# Side-chain chemistry at a nanobody interface with heme oxygenase

A binder that covers nonpolar surface must also accommodate the polar groups it screens from water. The largely helical site considered here, on a heme oxygenase from Alphaproteobacteria, posed this problem by placing aromatic and aliphatic residues beside charged side chains and exposed backbone. All structures and binding changes described were computational predictions, not experimental observations.

Target sequence: MRTATAAHHDRVDAVFSRADLANRDHYARFLQAQAGAYLPVEAALERAGAARLVPDWEARRRSHRLRADLAALGIAVPDDGADIAFDDDAAVLGGVYVLEGSRLGGAMLARGVPAAFPKSFLTPDQSASWRHLLDLLEHKVIGPAERSSAIESASRVFLLFESNGLRYLRAD

Starting nanobody (VHH): QLQLVESGGGLVQAGGSLRLSCTASGSSSYMGWFRQGPGKEREFVAVINLGNGSTYYVDSVKGRFTISRDNAKNTLYLQMNSLKSEDTAVYYCAAISLFGIGDPYWGKGTRVTVSS

Backbone model:
């Protein structure tokens, strides 16, 4: 998973790192870009059975935190034209992998966000284990077809983040 | 696989200076320094955004520590001035990304001891 999607997440990192998270306007656009992908992806994962597949799914959800941060900034939730769906269990797990994979990096970077900014989306919690998710993937994504489905799904999710990043985080 | 090698740690008297180096085999969107004192959790010290050059510091080191990078050598630095006994720790270099999957890449650490 990690190696197979490396080019995708490197591109998304480059786009999102345009934002200076200590600047309020940049931070607001950063959260809008996140919301444009995170919200429809999380919703589609739930429709496709994420709660059944991932034992602690409710503890891993962060959409409510993202919506709260945007509301505190006075920012409308982006119009979502994204039509993303997950057709099998491996595809669902590929999508969850992307949403959860950024959790630790986001928590480390939250230290650069001013205390006055609403940052519940990036704030670390102690409930979600990355190792536990990796173990689940190893048990559930075992054949070539399942691995291919998970990788393709993860790539689609990364492309959606990249698209939203380019929309909201344009360089000067 | 990204590899990080720290160097430059040692024994120094309070009020002294030390410069840590970290050589990376690749790159990421952020690089930083963390430290772990005796019996404590690993804590954030400083991060640099390699995309735009922005730097972030924990309050206890602001004005004393400076993070920088030599792009030509792919080397991250931490200049530590006006060192205090509270700065005694193992210092770790880290490569951090928002969408990089899982735990950040860590170096093995370099020990800094500040004597009174």
């Amino acid at each position: 998973m990690r190696t197979a999607t490396a080019a995708h997440h490197d591109r998304v990192d480059a786009v999102f790192s345009r934002a200076d998270l200590a600047n309020r306007d940049h931070y607001a656009r950063f959260l809008q870009a996140q919301a444009g992908a995170y919200l429809p992806v999380e919703a589609a994962l739930e429709r496709a059975g994420a709660a059944r597949l991932v034992p602690d799914w409710e503890a891993r959800r962060r959409s409510h935190r993202l919506r709260a941060d945007l509301a505190a900034l006075g920012i409308a939730v982006p119009d979502d034209g994204a039509d993303i769906a997950f057709d099998d269990d491996a595809a669902v797990l590929g999508g969850v992998y992307v949403l959860e994979g950024s959790r630790l990096g986001g928590a480390m970077l939250a230290r650069g966000v001013p205390a006055a900014f609403p940052k519940s989306f990036l704030t670390p919690d102690q409930s979600a284990s990355w190792r536990h998710l990796l173990d689940l993937l190893e048990h559930k994504v075992i054949g070539p077809a399942e691995r291919s489905s998970a990788i393709e799904s993860a790539s689609r999710v990364f492309l959606l983040f990249e698209s939203n990043g380019l929309r909201y985080l344009r360089a000067d | 696989q990204l590899q990080l090698v720290e160097s430059g740690g040692g024994l120094v008297q309070a009020g002294g200076s030390l410069r840590l180096s970290c050589t990376a085999s690749g790159s990421s969107s952020y690089m930083g320094w963390f430290r772990q004192g005796p019996g404590k959790e690993r804590e954030f010290v400083a991060v640099i955004n390699l995309g735009n050059g922005s730097t972030y510091y924990v309050d206890s080191v602001k004005g004393r520590f400076t993070i920088s990078r030599d792009n030509a050598k792919n080397t991250l630095y931490l200049q530590m001035n006006s060192l205090k006994s509270e700065d005694t720790a193992v210092y770790y270099c880290a490569a951090i990304s928002l969408f990089g999957i899982g735990d950040p890449y860590w170096g093995k650490g370099t020990r800094v001891t500040v004597s009174s």

Residues were numbered sequentially along each chain, without an antibody scheme. Initially, binder Ile96, Leu98 and Phe99 covered nonpolar target residues including Phe16, Phe30, Met108 and Leu109, while binder Ser97 and the adjoining backbone hydrogen-bonded to target Asp13. Each mutant was built from and compared with the template, the best design up to that point.

## 1. I101Q and D103E

Predicted affinity increased with I101Q and D103E. Binder Gln101 kept the isoleucine's contacts with target Tyr97, Trp130 and Phe158, reached His9, and formed a backbone hydrogen bond with target Gly101. The backbone bond to target Arg2 passed to binder Gly100, while Glu103 lay against target Leu104 as aspartate had. Glutamine may have suited this partly polar environment, although its effect was not isolated. Both mutations entered the template.

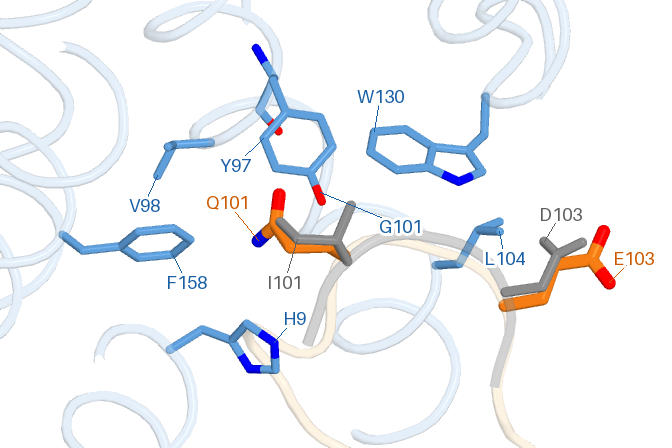
I101Q and D103E, with old side chains gray, new ones orange, and target residues including His9, Tyr97, Leu104 and Trp130 blue. Each close-up shows one of several predicted models, with close polar atoms joined by dashes; some don't hold up in repeat predictions, and the text doesn't count them.

## 2. P104R and Y105H

P104R with Y105H was predicted to impair binding. Binder Arg104 touched target Leu104 instead of the proline's partner, Met108, and His105 failed to retain the tyrosine's hydrogen bond to target Arg2. Either loss could have mattered, and the template was kept.

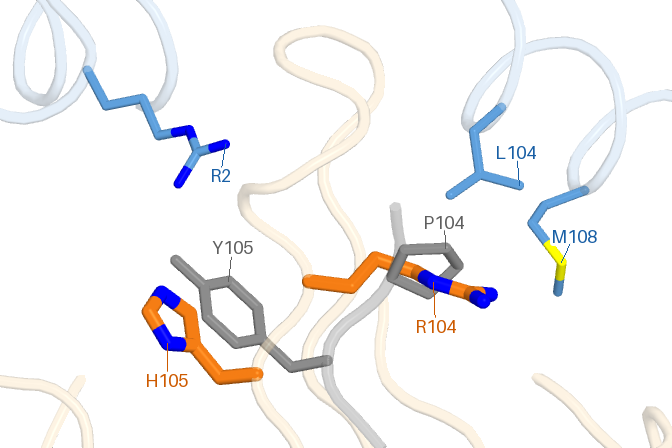
P104R and Y105H beside target Arg2, Leu104 and Met108.

## 3. Y30S and P104Y

With Y30S and P104Y, predicted binding was much weaker. Binder Tyr30 had rested against target Ser17 and Leu109, whereas serine made no stable contact, and binder Asn49 and Asn52 lost hydrogen bonds to the target backbone. The new Tyr104 reached target Leu104 as well as Met108, apparently without compensating. Neither mutation was retained.

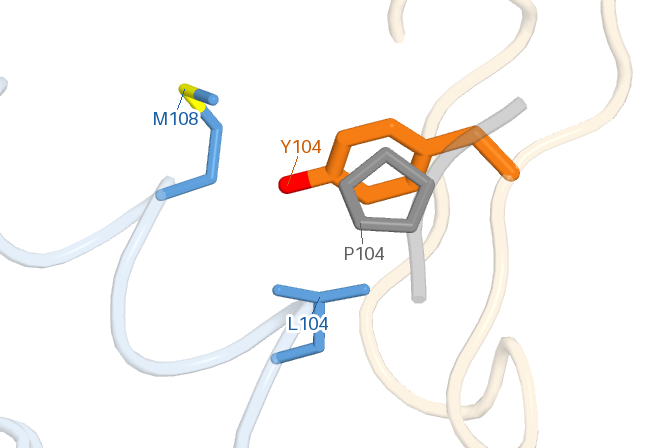
P104Y with target Leu104 and Met108.

## 4. S29Y and G51N

The mutant carrying S29Y and G51N was superior by the score and became the template. Binder Tyr29 exchanged the serine's hydrogen bond to the target Asp13 backbone for contact along Asp13, Ala14 and Ser17. Where glycine had only grazed the target, binder Asn51 hydrogen-bonded to target Ser17 and the Ala14 backbone. Together, the longer side chains plausibly covered this helix more completely.

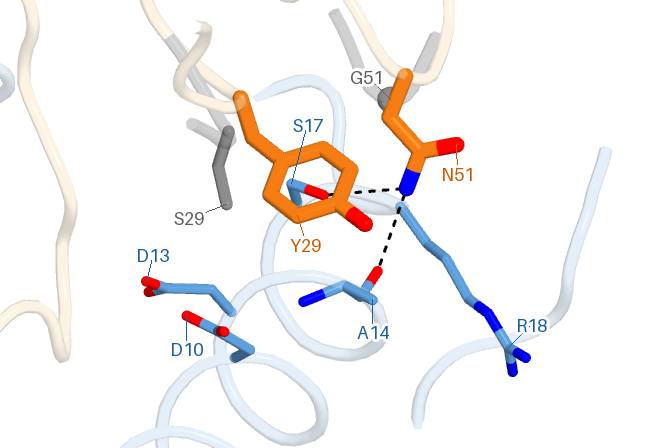
S29Y and G51N near target Asp13, Ala14 and Ser17.

## 5. Y29T and G100S

Y29T and G100S decreased predicted affinity and were discarded. Binder Thr29 still met target Asp13 and Ser17 but no longer reached Ala14. Binder Ser100 kept the backbone bond to target Arg2 and added one to target Gly101. Reduced helix coverage may have outweighed the extra bond.

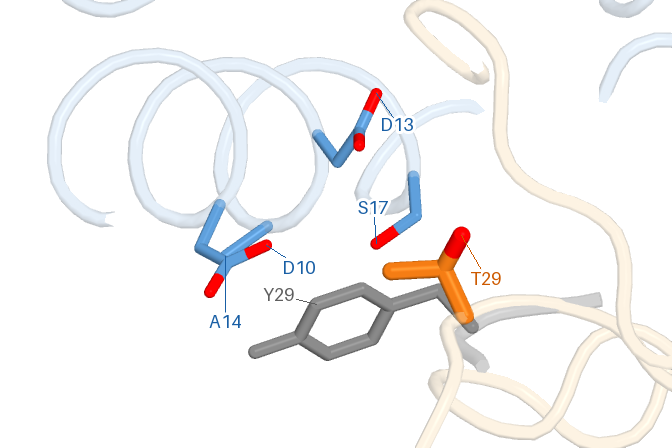
Y29T alongside target Asp10, Asp13, Ala14 and Ser17.

## 6. L98I and G102A

Combining L98I with G102A gave a mutant that was inferior by the score. Binder Ile98 preserved the leucine's contacts with target Asp13, Phe30 and Leu109, and Ala102 remained as peripheral as glycine. Binder Phe99 and Gln101 lost interactions with target His9, hinting at a shifted loop, but contacts at the mutated positions did not explain the result. The template stood.

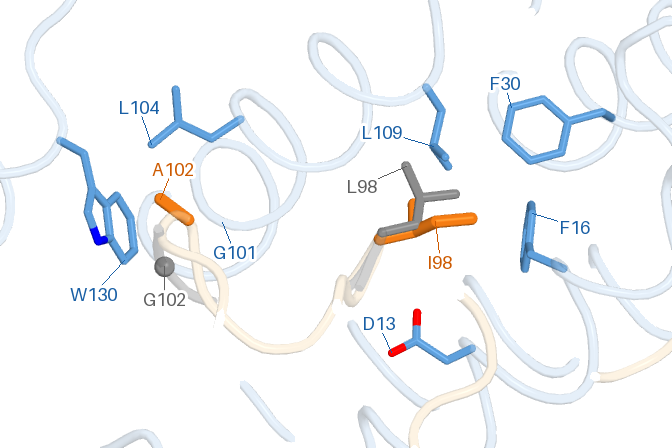
L98I and G102A among target Asp13, Phe30, Leu104, Leu109 and Trp130.

## 7. Y29N and Y105Q

Predicted binding was weaker after Y29N and Y105Q, so neither was adopted. Binder Asn29 gained a hydrogen bond to target Asp13 but, like threonine, left Ala14 uncovered. Binder Gln105 scarcely reached target Arg2, to which the tyrosine had hydrogen-bonded. The reach of either aromatic side chain may have been missed.

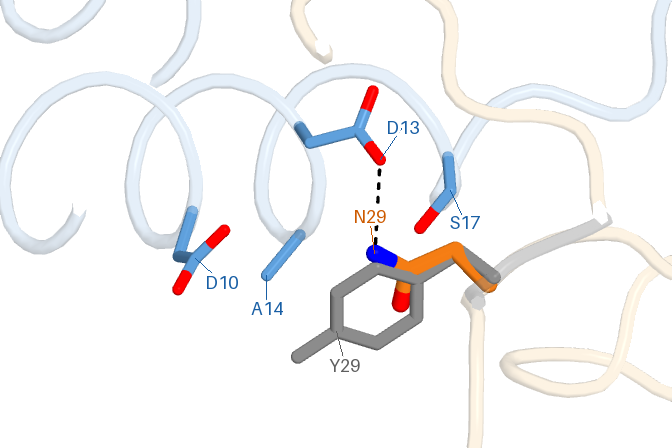
Y29N facing target Asp13, Ala14 and Ser17.

## 8. L98N and P104V

L98N and P104V were predicted to impair binding severely. Binder Asn98 retained target Leu109 but lost Phe30 and the backbone bond to Asp13, while binder Val104 contacted target Leu104 in place of Met108. A new salt bridge between binder Glu103 and target Arg2 did not rescue the mutant, which was set aside. Placing an amide among nonpolar groups probably carried a desolvation cost.

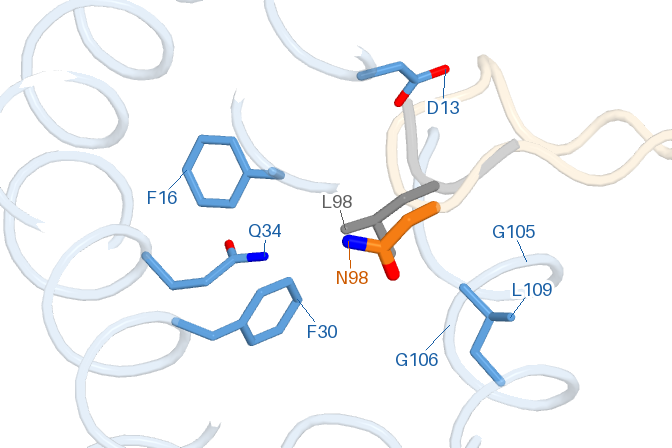
L98N with target Asp13, Phe16, Phe30 and Leu109.

## 9. N51M and N52D

A large decrease in predicted affinity followed N51M and N52D, leaving the template unchanged. Binder Met51 could not reproduce the asparagine's hydrogen bonds to target Ala14 and Ser17, and Asp52 lost the bond to the target Arg18 backbone. Asparagine can donate hydrogen bonds to backbone carbonyls, whereas methionine and ionized aspartate cannot, which offered a likely explanation.

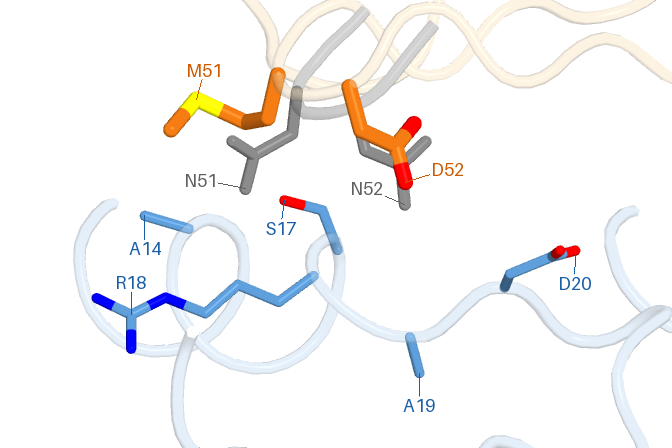
N51M and N52D beside target Ala14, Ser17, Arg18 and Ala19.

## 10. S54R and G100D

The S54R and G100D mutant was far inferior by the score and was rejected. Binder Arg54 turned a marginal contact with target Asp20 into a salt bridge, but Asp100 lost the glycine's backbone bond to target Arg2. Binder Tyr56 also lost packing against target Leu21 and Ala22. A poorly compensated carboxylate in the binding loop may have cost more than the ion pair provided.

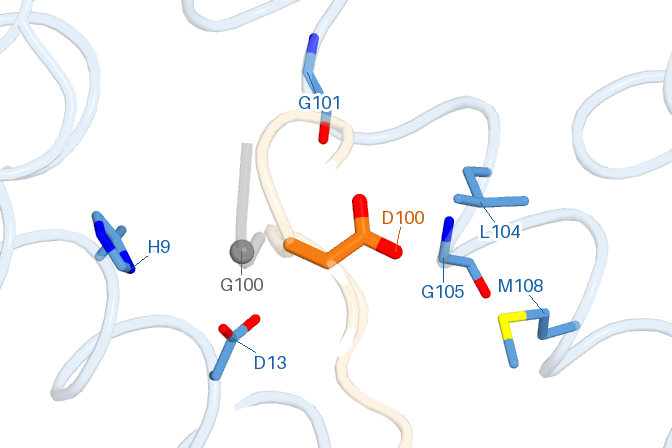
G100D amid target His9, Asp13, Gly101 and Leu104.

## 11. Q101F and E103L

Q101F with E103L made predicted binding much weaker. Binder Phe101 still contacted target His9, Tyr97 and Trp130, gaining a backbone bond to the last, but lost Phe158 and the glutamine's hydrogen bonds to target Tyr97 and Gly101. Binder Leu103 gave up the contact with target Leu104. Added hydrophobicity seemed a poor substitute for fit, and both mutations were dropped.

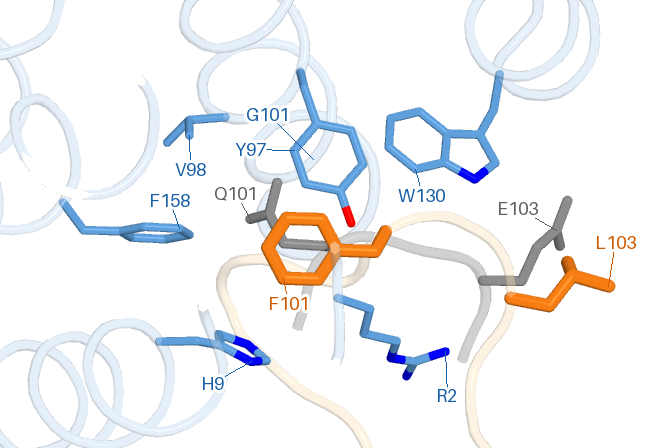
Q101F and E103L near target Arg2, His9, Tyr97 and Trp130.

## 12. L98N and G102A

Pairing L98N with G102A sharply decreased predicted affinity, and the template was retained. Binder Asn98 kept the backbone bond to target Asp13 and touched Phe16, but again lost Phe30. Binder Ala102 made closer contact with target Gly101 and Trp130. This mutant differed from the less impaired mutant 6 only in having asparagine instead of isoleucine, supporting a preference for nonpolar character at binder position 98.

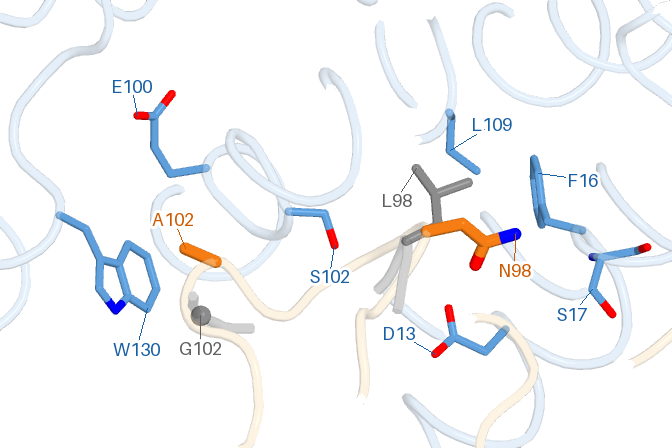
L98N and G102A with target Asp13, Phe16, Leu109 and Trp130.

## 13. Y56F and G102V

Y56F and G102V were predicted to impair binding greatly and were not carried forward. Lacking the hydroxyl, binder Phe56 lost hydrogen bonds to target Asp20 and Leu21 and shifted toward Leu109 and Arg111. Binder Val102 lay against target Leu104 and Trp130, which glycine had only brushed. Either the displaced ring or a branched residue constraining the loop could have been responsible.

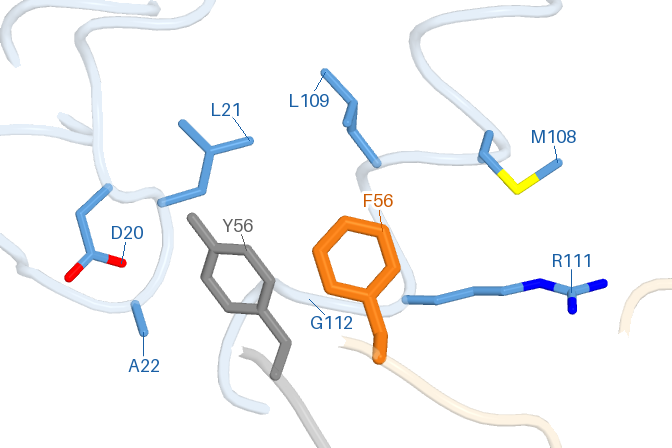
Y56F among target Asp20, Leu21, Leu109, Arg111 and Gly112.

## 14. Y56L and Q101P

Predicted binding was stronger with Y56L and Q101P, and this mutant became the template. Binder Leu56 kept the tyrosine's packing against target Leu21, Ala22 and Gly112 without its hydrogen bonds. Binder Pro101 likewise shed the glutamine's bonds, along with the target Phe158 contact, but stayed against target His9, Tyr97, Gly101 and Trp130. Binder Val47 newly reached target Leu109. The lost bonds thus appeared dispensable in this combination, perhaps because leucine fitted well or proline preorganized the loop.

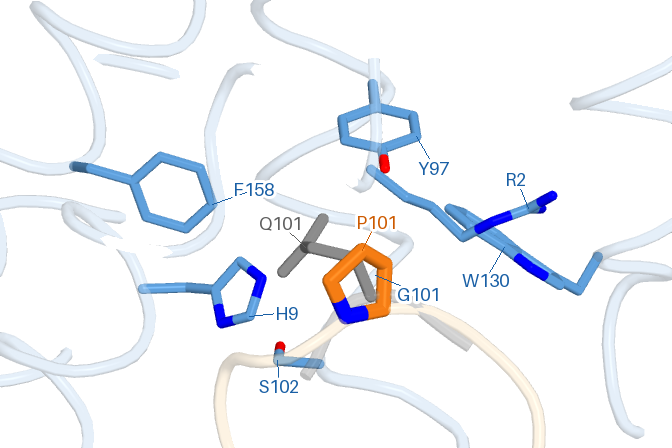
Q101P surrounded by target His9, Tyr97, Gly101 and Trp130.

## 15. G100N and P101G

G100N and P101G left predicted affinity essentially unchanged. Binder Asn100 hydrogen-bonded to target Arg2 and contacted His9, where glycine had made only slight contact. Binder Gly101 surrendered the proline's packing but formed a backbone bond with target Gly101. Gains and losses may have cancelled, and the template was not replaced.

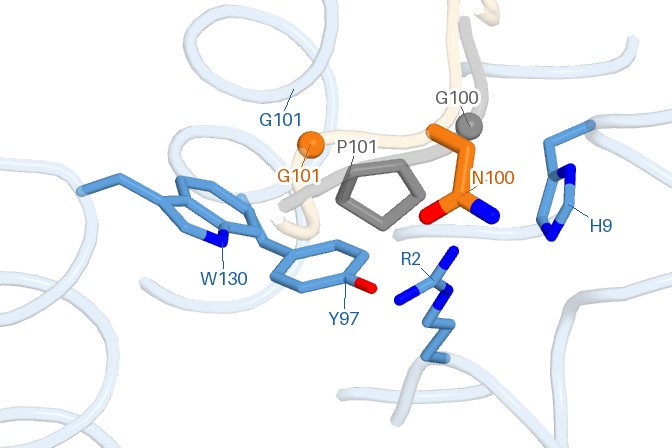
G100N and P101G beside target Arg2, His9, Tyr97 and Gly101.

## 16. S54N and G102Y

The mutant with S54N and G102Y was markedly inferior by the score and was discarded. Binder Asn54 touched target Asp20 much as serine had. Binder Tyr102 met target Arg2, replacing the glycine's faint contacts, while binder Glu103 lost target Leu104 and binder Asn49 lost its bond to the target Ala19 backbone. The bulky ring may have disturbed how the nanobody was seated.

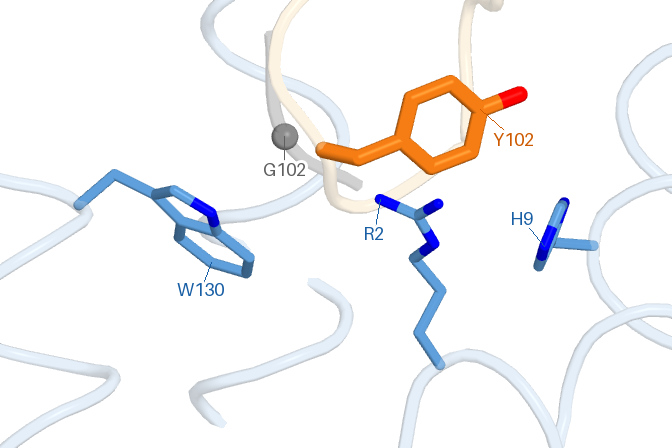
G102Y with target Arg2, His9 and Trp130.

## The resulting design and the preferences of the site

Mutant 14 was the best overall, combining S29Y, G51N, Y56L, I101P (by way of glutamine) and D103E. Its predicted binding was far stronger than that of the starting nanobody, and its interface was modelled with confidence.

Final sequence: QLQLVESGGGLVQAGGSLRLSCTASGSSYYMGWFRQGPGKEREFVAVINLNNGSTLYVDSVKGRFTISRDNAKNTLYLQMNSLKSEDTAVYYCAAISLFGPGEPYWGKGTRVTVSS

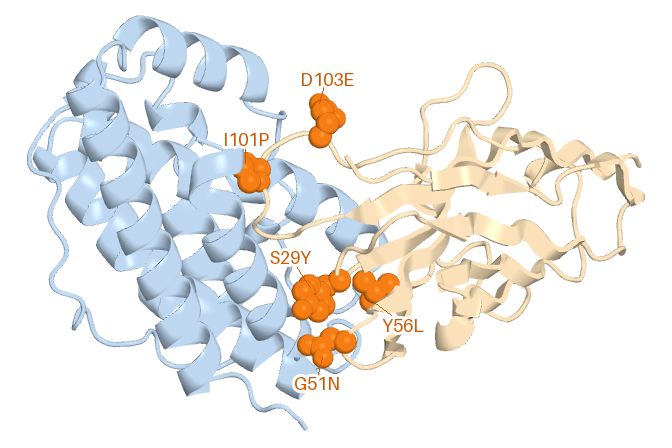
The final complex, with the target pale blue, the binder pale orange, and side chains that differ from the start as orange spheres.

The predictions favored a nonpolar center of binder Ile96, Leu98 and Phe99, anchored to target Asp13 through binder Ser97 and the loop backbone. Binder Phe34, Pro104 and Trp106 covered target Met108. Around target Ala14 to Ala19, the favored arrangement combined broad aromatic side chains, binder Tyr29 and Tyr30, with hydrogen-bonding amides, binder Asn49, Asn51 and Asn52. Leucine suited binder position 56 alongside proline at 101, although glycine at 101 was tolerated together with Asn100.

Because mutations came in pairs and several contact residues were never varied, most individual preferences remained inferences. The clearest was to avoid a polar amide at binder position 98. The predictions also disfavored mutants that enlarged binder Gly102, replaced Pro104, shortened Tyr29, Tyr30 or Tyr105, removed the amides at 51 and 52, or introduced Asp100 or Phe101. Overall, they favored close nonpolar fit bordered by neutral hydrogen-bonding groups, and an added salt bridge did not make up for disturbing that arrangement.